Editing a minibinder against a DUF3846 domain-containing protein

The target is a DUF3846 domain-containing protein from Staphylococcaceae.

Target sequence: MSKFLIYDNEKLSLRSVTMKADKEFLKYAYKKLNCDLVEFTSLTPTIDIVADEEGLLKSPIDMNYIYDNETERIIYLTGKLLIVGFENGDVTGLTDEQIEYIKSNVKIDTLPISIFKSLI

Starting binder, the first reference: MKRRAFRQRGLTPEERELYNGRKVLRYFVRLLEEELREALEESGDFEEAEEEVEKIIRRLFPSGGPSNRLLKEALREEVLRKIREVARR

Folding the sequences together gives this model.
């Protein structure tokens, strides 16, 4: 069993999910994110955020602003997000320490695209 | 399709950060392309259009760290080529 976090950009919620040990991550992610191609964005050296790689091509109405308070990193992604551990080129389950890091340091805001355009 | 996602797994943390940043910057530059084109046509100054792109980068990624510098470098040739094409008209 691998534990991840999932962000629902419609419900504005971050919750735990699990993947059974016999599941392939890409198939799991496609189902959870409702897409057929994913991208990985590094939040930390050991934590990645997984999203629909083609989300920006699907005429999104909003975008997720992801801010890490510890590093001051800013990430923009669309749609639902999976937050996963990442080691040696492979997805890992999140440890309790990694989950605590995310809950303590990471803020996710979902805003209309028009708001982002006005900021730039 | 699936192979493109696998290619990212071989990237360093910085390279994965840049992968997303390039897409986001390219997306916003395209959304603002008409405004950039109009500004370039009125000014006639390629360097002013270049400064507008740099402002977009700074506003999207306000920290002054390596990520901002790397994003600018990774897209510089592509964005400058686009602006020069508009300027030739």
């Amino acid at each position: 069993m691998s534990k991840f976090l999932i962000y629902d950009n419609e419900k504005l919620s971050l919750r735990s999910v699990t993947m059974k040990a016999d599941k392939e991550f890409l198939k799991y992610a496609y189902k959870k994110l409702n897409c057929d191609l994913v991208e990985f964005t590094s939040l930390t050296p050991t934590i990645d955020i997984v999203a629909d790689e083609e989300g920006l091509l699907k005429s999104p109405i909003d975008m997720n602003y992801i801010y890490d308070n510890e590093t001051e990193r800013i990430i923009y992604l669309t749609g639902k997000l999976l937050i996963v551990g990442f080691e040696n080129g492979d997805v890992t389950g999140l440890t309790d320490e990694q989950i605590e890091y995310i809950k303590s340091n990471v803020k996710i805001d979902t805003l209309p695209i028009s708001i982002f355009k006005s900021l730039i | 399709m699936k192979r493109r996602a696998f290619r990212q797994r071989g990237l360093t943390p910085e390279e994965r950060e840049l992968y997303n940043g390039r897409k986001v910057l390219r997306y916003f530059v395209r959304l603002l392309e008409e405004e950039l084109r109009e500004a370039l046509e009125e000014s006639g100054d390629f360097e002013e259009a270049e400064e507008e792109v740099e402002k977009i980068i700074r506003r999207l990624f306000p920290s002054g760290g390596p990520s901002n510098r790397l994003l600018k470098e990774a897209l510089r040739e592509e964005v400058l080529r686009k602006i020069r094409e508009v300027a030739r008209r």

All structures and binding outcomes here are computed predictions, not laboratory measurements.

Problem: Binder Leu60 lies against target Tyr76 and Ile120, and its backbone hydrogen-bonds to Tyr76. Is predicted binding after L60H up, down, or flat?

Solution: Down, sharply. The mutant has no reliable pose. Histidine's polar ring probably suits these greasy neighbours poorly.

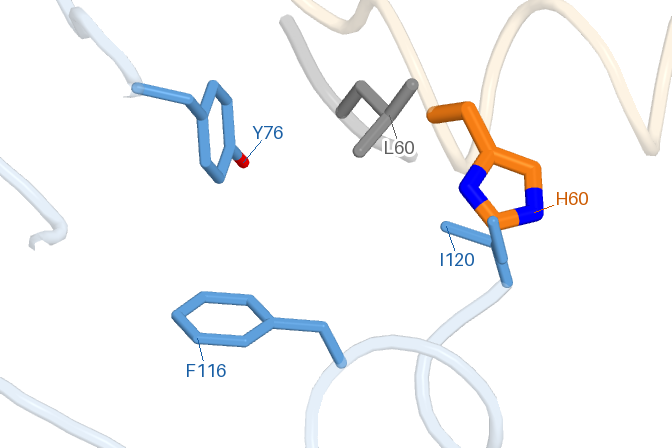
L60H overlaid on the reference pose, with the old side chain gray, the new orange, and target Tyr76, Phe116 and Ile120 blue. The close-ups each come from a single predicted structure, whose polar contacts are dashed; the discussion ignores those that don't recur across predictions.

Problem: Binder Tyr27 touches target Leu56, Met63 and Ile113, while binder Arg59 touches target Ile120 and hydrogen-bonds to its backbone. How does Y27R/R59H rate for binding?

Solution: Very harmful, the prediction says, with no trustworthy pose. A charge on that hydrophobic patch may be costly, but the edits cannot be separated.

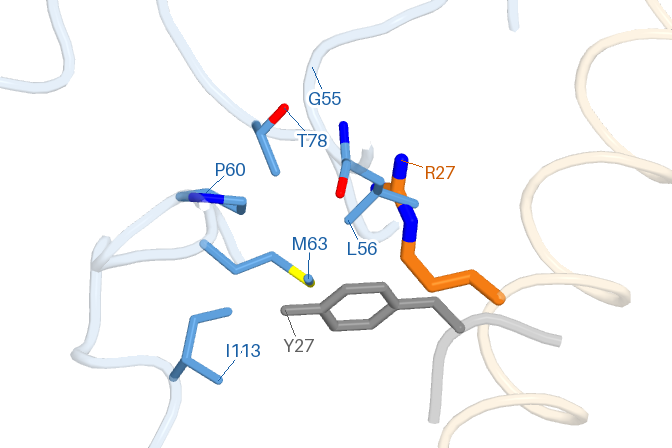
Y27R overlaid on the reference pose, near target Leu56, Met63 and Ile113.

Problem: Binder Val24 rests against target Tyr76. What does V24E do to the strength of the complex?

Solution: It weakens the modelled complex greatly, leaving its arrangement uncertain. Burying a carboxylate against the ring is the likely penalty.

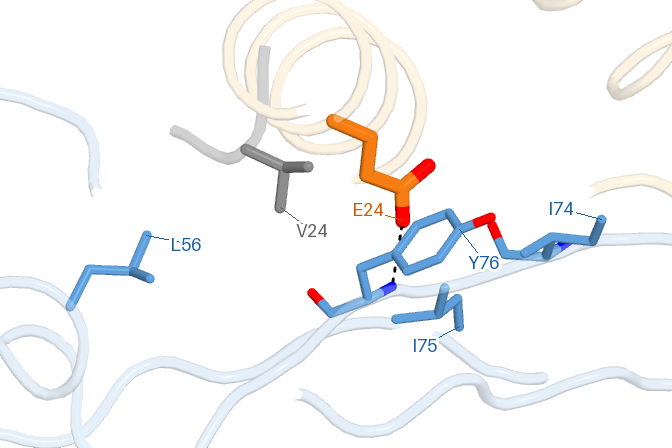
V24E beside target Ile74, Ile75 and Tyr76.

Problem: Binder Phe6 touches target Leu26. Binder Asn20 touches target Thr41 and hydrogen-bonds to Glu39 and the Tyr76 backbone. Binder Arg59 and Leu60 flank target Ile120. What's the verdict on F6K/N20Q/R59K/L60I?

Solution: Unfavorable: weaker predicted binding, without a dependable pose. Glutamine might overreach asparagine's partners, though no single edit can be blamed.

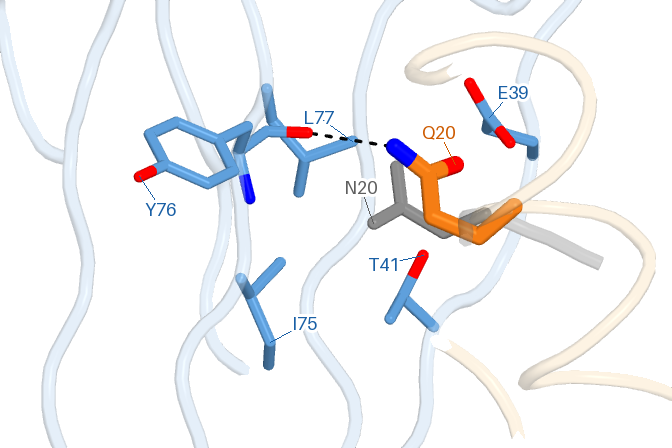
N20Q near target Glu39, Thr41 and Tyr76.

Problem: Binder Arg16 forms a salt bridge with target Asp48 and leans on Phe86. How would you describe the impact of R16N?

Solution: Negative for predicted binding, and the placement becomes doubtful. Short, neutral asparagine presumably lacks the reach and charge that Asp48 calls for.

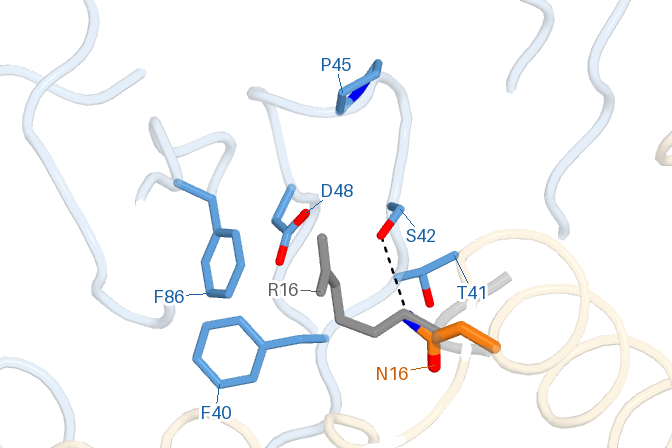
R16N near target Asp48 and Phe86.

Problem: Binder Lys23 pairs with target Glu39 and hydrogen-bonds to the Glu53 backbone. Up, down, or flat after K23E?

Solution: Predicted binding is far down, and no convincing pose emerges. The reversed charge probably repels both target glutamates.

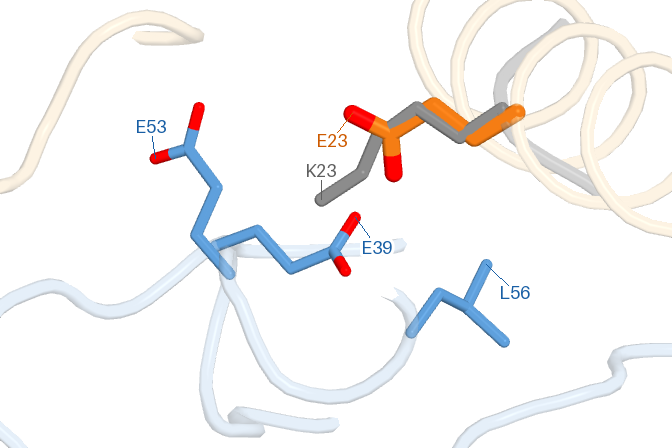
K23E with target Glu39, Glu53 and Leu56.

Problem: Binder Glu17 makes a salt bridge with target Arg73. How does E17F rate?

Solution: Beneficial in the prediction, so this mutant becomes the reference. Phe17 lies against target Arg73 and Ile75, and binder Glu14 takes over the salt bridge. Binder Gly65 and Asn68 gain hydrogen bonds to target Glu72. The ring likely adds nonpolar burial while the charge pairing survives nearby.

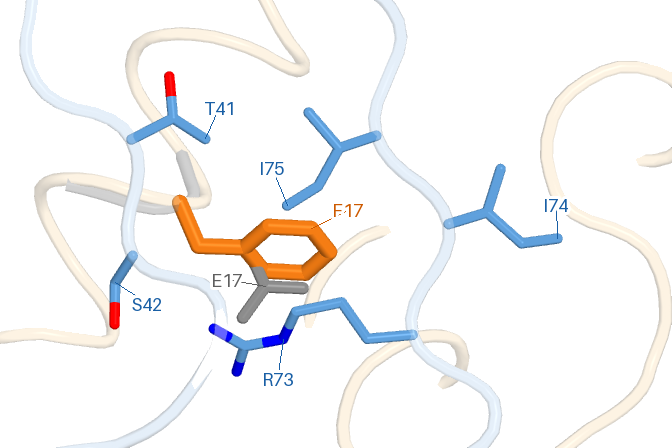
E17F beside target Arg73 and Ile75.

Problem: Binder Val24 touches target Tyr76, and binder Phe61 touches target Ile74 and Tyr76. What does V24D/F61Y do to the complex?

Solution: It greatly weakens predicted binding, and the pose is unresolved. This echoes the earlier acid at position 24, although the added hydroxyl may contribute.

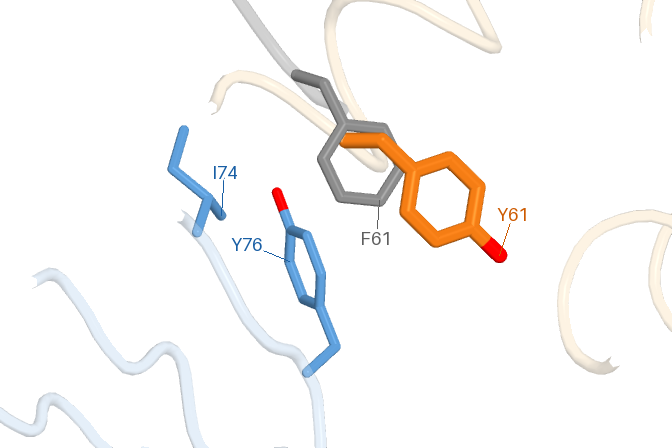
F61Y overlaid on the reference pose, near target Ile74 and Tyr76.

Problem: Binder Ile56 only grazes target Ile120. What's the verdict on I56V?

Solution: Favorable: stronger predicted binding, and a new reference. Val56 settles against target Ile120, while binder Glu14 loses its salt bridge. A small shift in fit may help, but the contacts do not clearly explain the gain.

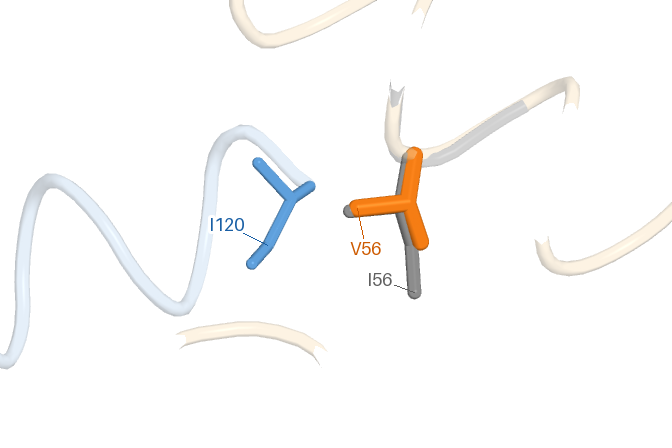
I56V next to target Ile120.

Problem: Binder Arg4 and Gly64 brush target Leu37 and Glu72, respectively. Binder Arg16 meets target Phe40, Asp48 and Phe86, and binder Leu60 meets target Tyr76 and Ile120. What is the impact of R4L/R16H/L60Y/G64A?

Solution: Strongly negative, as modelled, with no credible pose. Losing the arginine's salt bridge and crowding position 60 are both plausible causes.

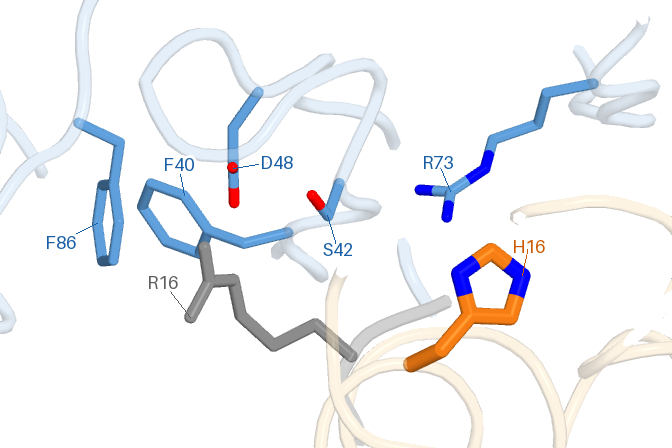
R16H overlaid on the reference pose, near target Phe40, Asp48 and Phe86.

Problem: Binder Gln8 touches target Glu39 and Phe40, and binder Asn20 hydrogen-bonds to target Glu39 and Tyr76. Binder Arg59 and Leu60 both reach target Ile120. Up, down, or flat after Q8E/N20R/R59Q/L60Q?

Solution: Down steeply in the prediction, which cannot place the binder with confidence. An acid beside target Glu39, bulk at position 20 and polarity at 60 could each hurt.

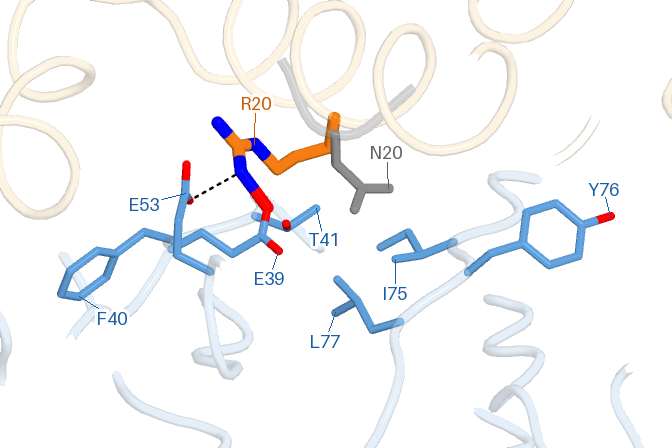
N20R near target Glu39, Thr41 and Tyr76.

Problem: Binder Val56 touches target Ile120, and binder Leu60 touches target Tyr76 and Ile120. How does V56K/L60I rate?

Solution: Beneficial, by prediction, and the reference takes both edits. Lys56 still touches target Ile120. Ile60 keeps its backbone bond to target Tyr76 and lies against Leu119 and Ile120. Elsewhere, binder Met1 reaches target Leu37 and some other contacts lapse. Isoleucine preserves aliphatic packing, and lysine's stem may stand in for valine, but neither earns the credit alone.

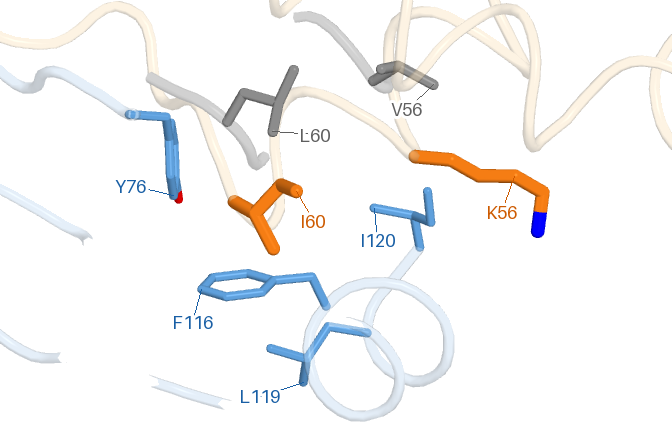
L60I and V56K near target Tyr76, Leu119 and Ile120.

Problem: Binder Pro13 touches target Pro45, and binder Tyr27 touches target Leu56 and Met63. Binder Tyr19 and Ser67 hydrogen-bond to target Glu53 and Arg73, respectively. What does P13N/Y19I/Y27F/S67I do to the complex?

Solution: It weakens predicted binding severely, and no firm pose remains. Removing hydrogen-bonding hydroxyls may be responsible, so this says little about phenylalanine itself.

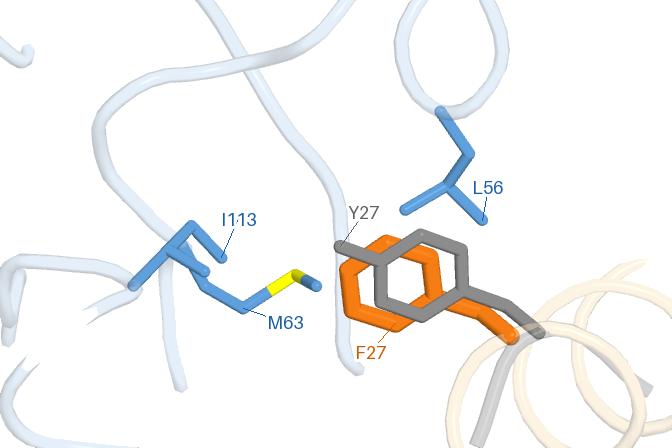
Y27F with target Leu56, Met63 and Ile113.

Problem: Binder Arg3 makes no lasting contact with the target. What's the verdict on R3E?

Solution: Unfavorable: weaker computed binding. Glu3 also makes no lasting contact, and binder Met1 leaves target Leu37. The contacts offer no clear explanation.

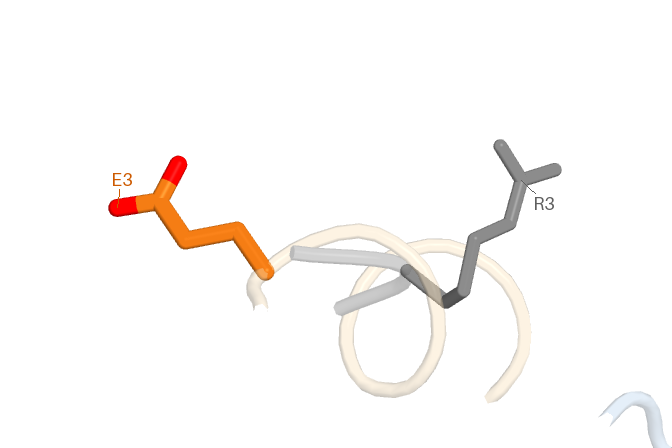
R3E, with the old binder overlaid on the new pose and no target residue close enough to draw.

Problem: Binder Gly65, in a loop, skims target Glu72. What is the impact of G65A?

Solution: Negative, the model suggests. Ala65 sits against target Glu72 and binder Arg59 bonds to the target Leu119 backbone, while binder Met1 loses its contact. The loop may need glycine's flexibility more than extra contact.

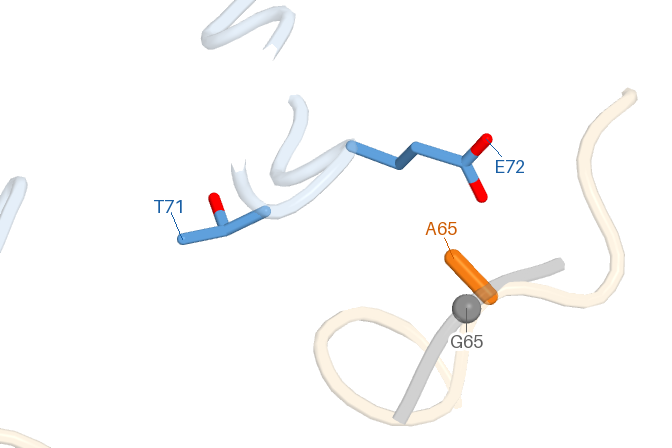
G65A beside target Thr71 and Glu72.

Problem: Binder Tyr27 rests on target Leu56 and Met63. Up, down, or flat after Y27H?

Solution: Far down in predicted binding. His27 keeps target Leu56 but loses Met63, and gains elsewhere, including a salt bridge from binder Arg4 to target Glu54, do not compensate. A smaller, more polar ring probably covers this patch poorly.

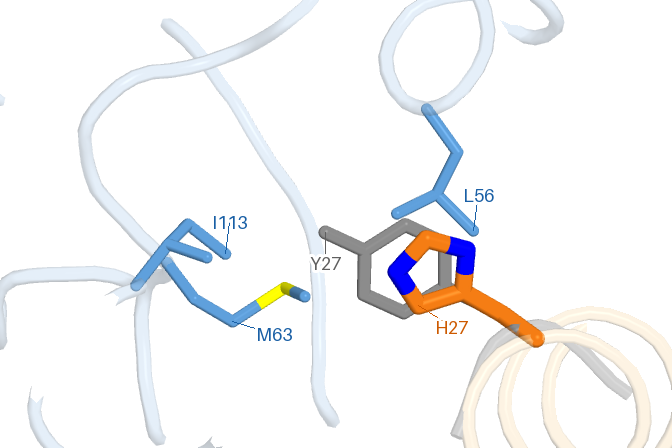
Y27H with target Leu56, Met63 and Ile113.

Problem: Binder Ile60 touches target Leu119 and Ile120, and its backbone bonds to Tyr76. How does I60E rate?

Solution: Very harmful to predicted binding. Glu60 adds a hydrogen bond to target Tyr76 but loses Leu119. The new bond apparently cannot repay the cost of putting charge among hydrophobic residues.

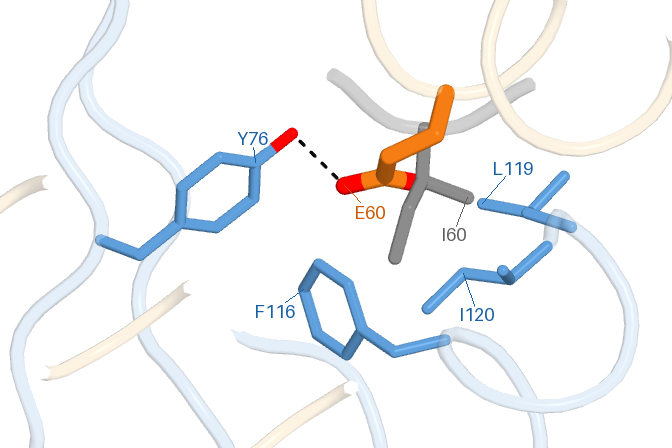
I60E near target Tyr76, Leu119 and Ile120.

Problem: Binder Ala5, Arg9 and Ser63 have no consistent target contacts, and binder Tyr27 touches target Leu56 and Met63. What does A5E/R9M/Y27W/S63T do to the complex?

Solution: It strengthens the modelled complex and becomes the reference. Glu5 lies along target Leu26, Leu37, Val38 and Phe40, hydrogen-bonding to Tyr30 and the Val38 backbone. Met9 meets target Phe40, Phe86 and Gly89. Trp27 extends to target Ile113, Phe116 and Lys117, and Thr63 touches target Tyr67 and Glu72. Broader coverage likely helps, though no edit is isolated.

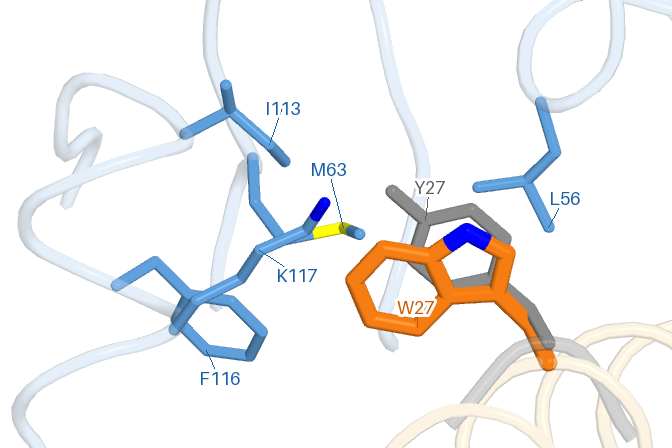
Y27W among target Leu56, Met63, Ile113, Phe116 and Lys117.

That mutant is the best design overall, carrying A5E/R9M/E17F/Y27W/I56K/L60I/S63T, with a confident modelled interface and far better predicted binding than the start.

Final sequence: MKRREFRQMGLTPEERFLYNGRKVLRWFVRLLEEELREALEESGDFEEAEEEVEKKIRRIFPTGGPSNRLLKEALREEVLRKIREVARR

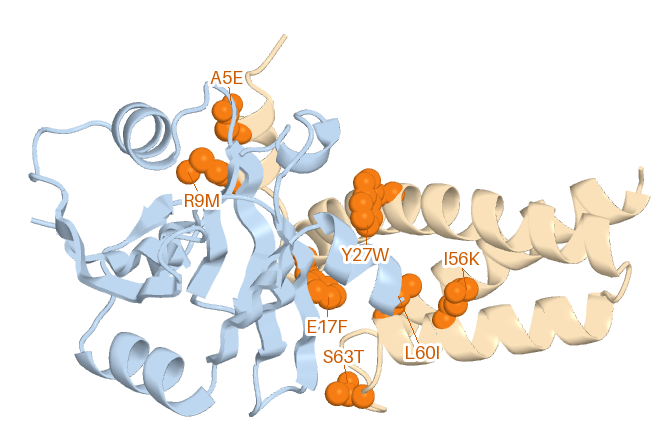
The final complex, target pale blue and binder pale orange, with side chains changed from the start as orange spheres.

What does this target want? The predictions favor nonpolar packing around its Tyr76, Ile120 and Met63, supplied by binder Val24, an aliphatic residue at 60 and a large aromatic at 27. They favor binder Phe17 against target Arg73 and Ile75, and the positive charges of binder Arg16 and Lys23 facing target Asp48 and Glu39. Binder Asn20's hydrogen bonds and the reach of Glu5 and Met9 toward target Phe40 look useful, though none is tested alone.

The predictions argue against acids at binder positions 3, 23, 24 and 60, histidine at 27 or 60, asparagine at 16, and alanine in place of Gly65.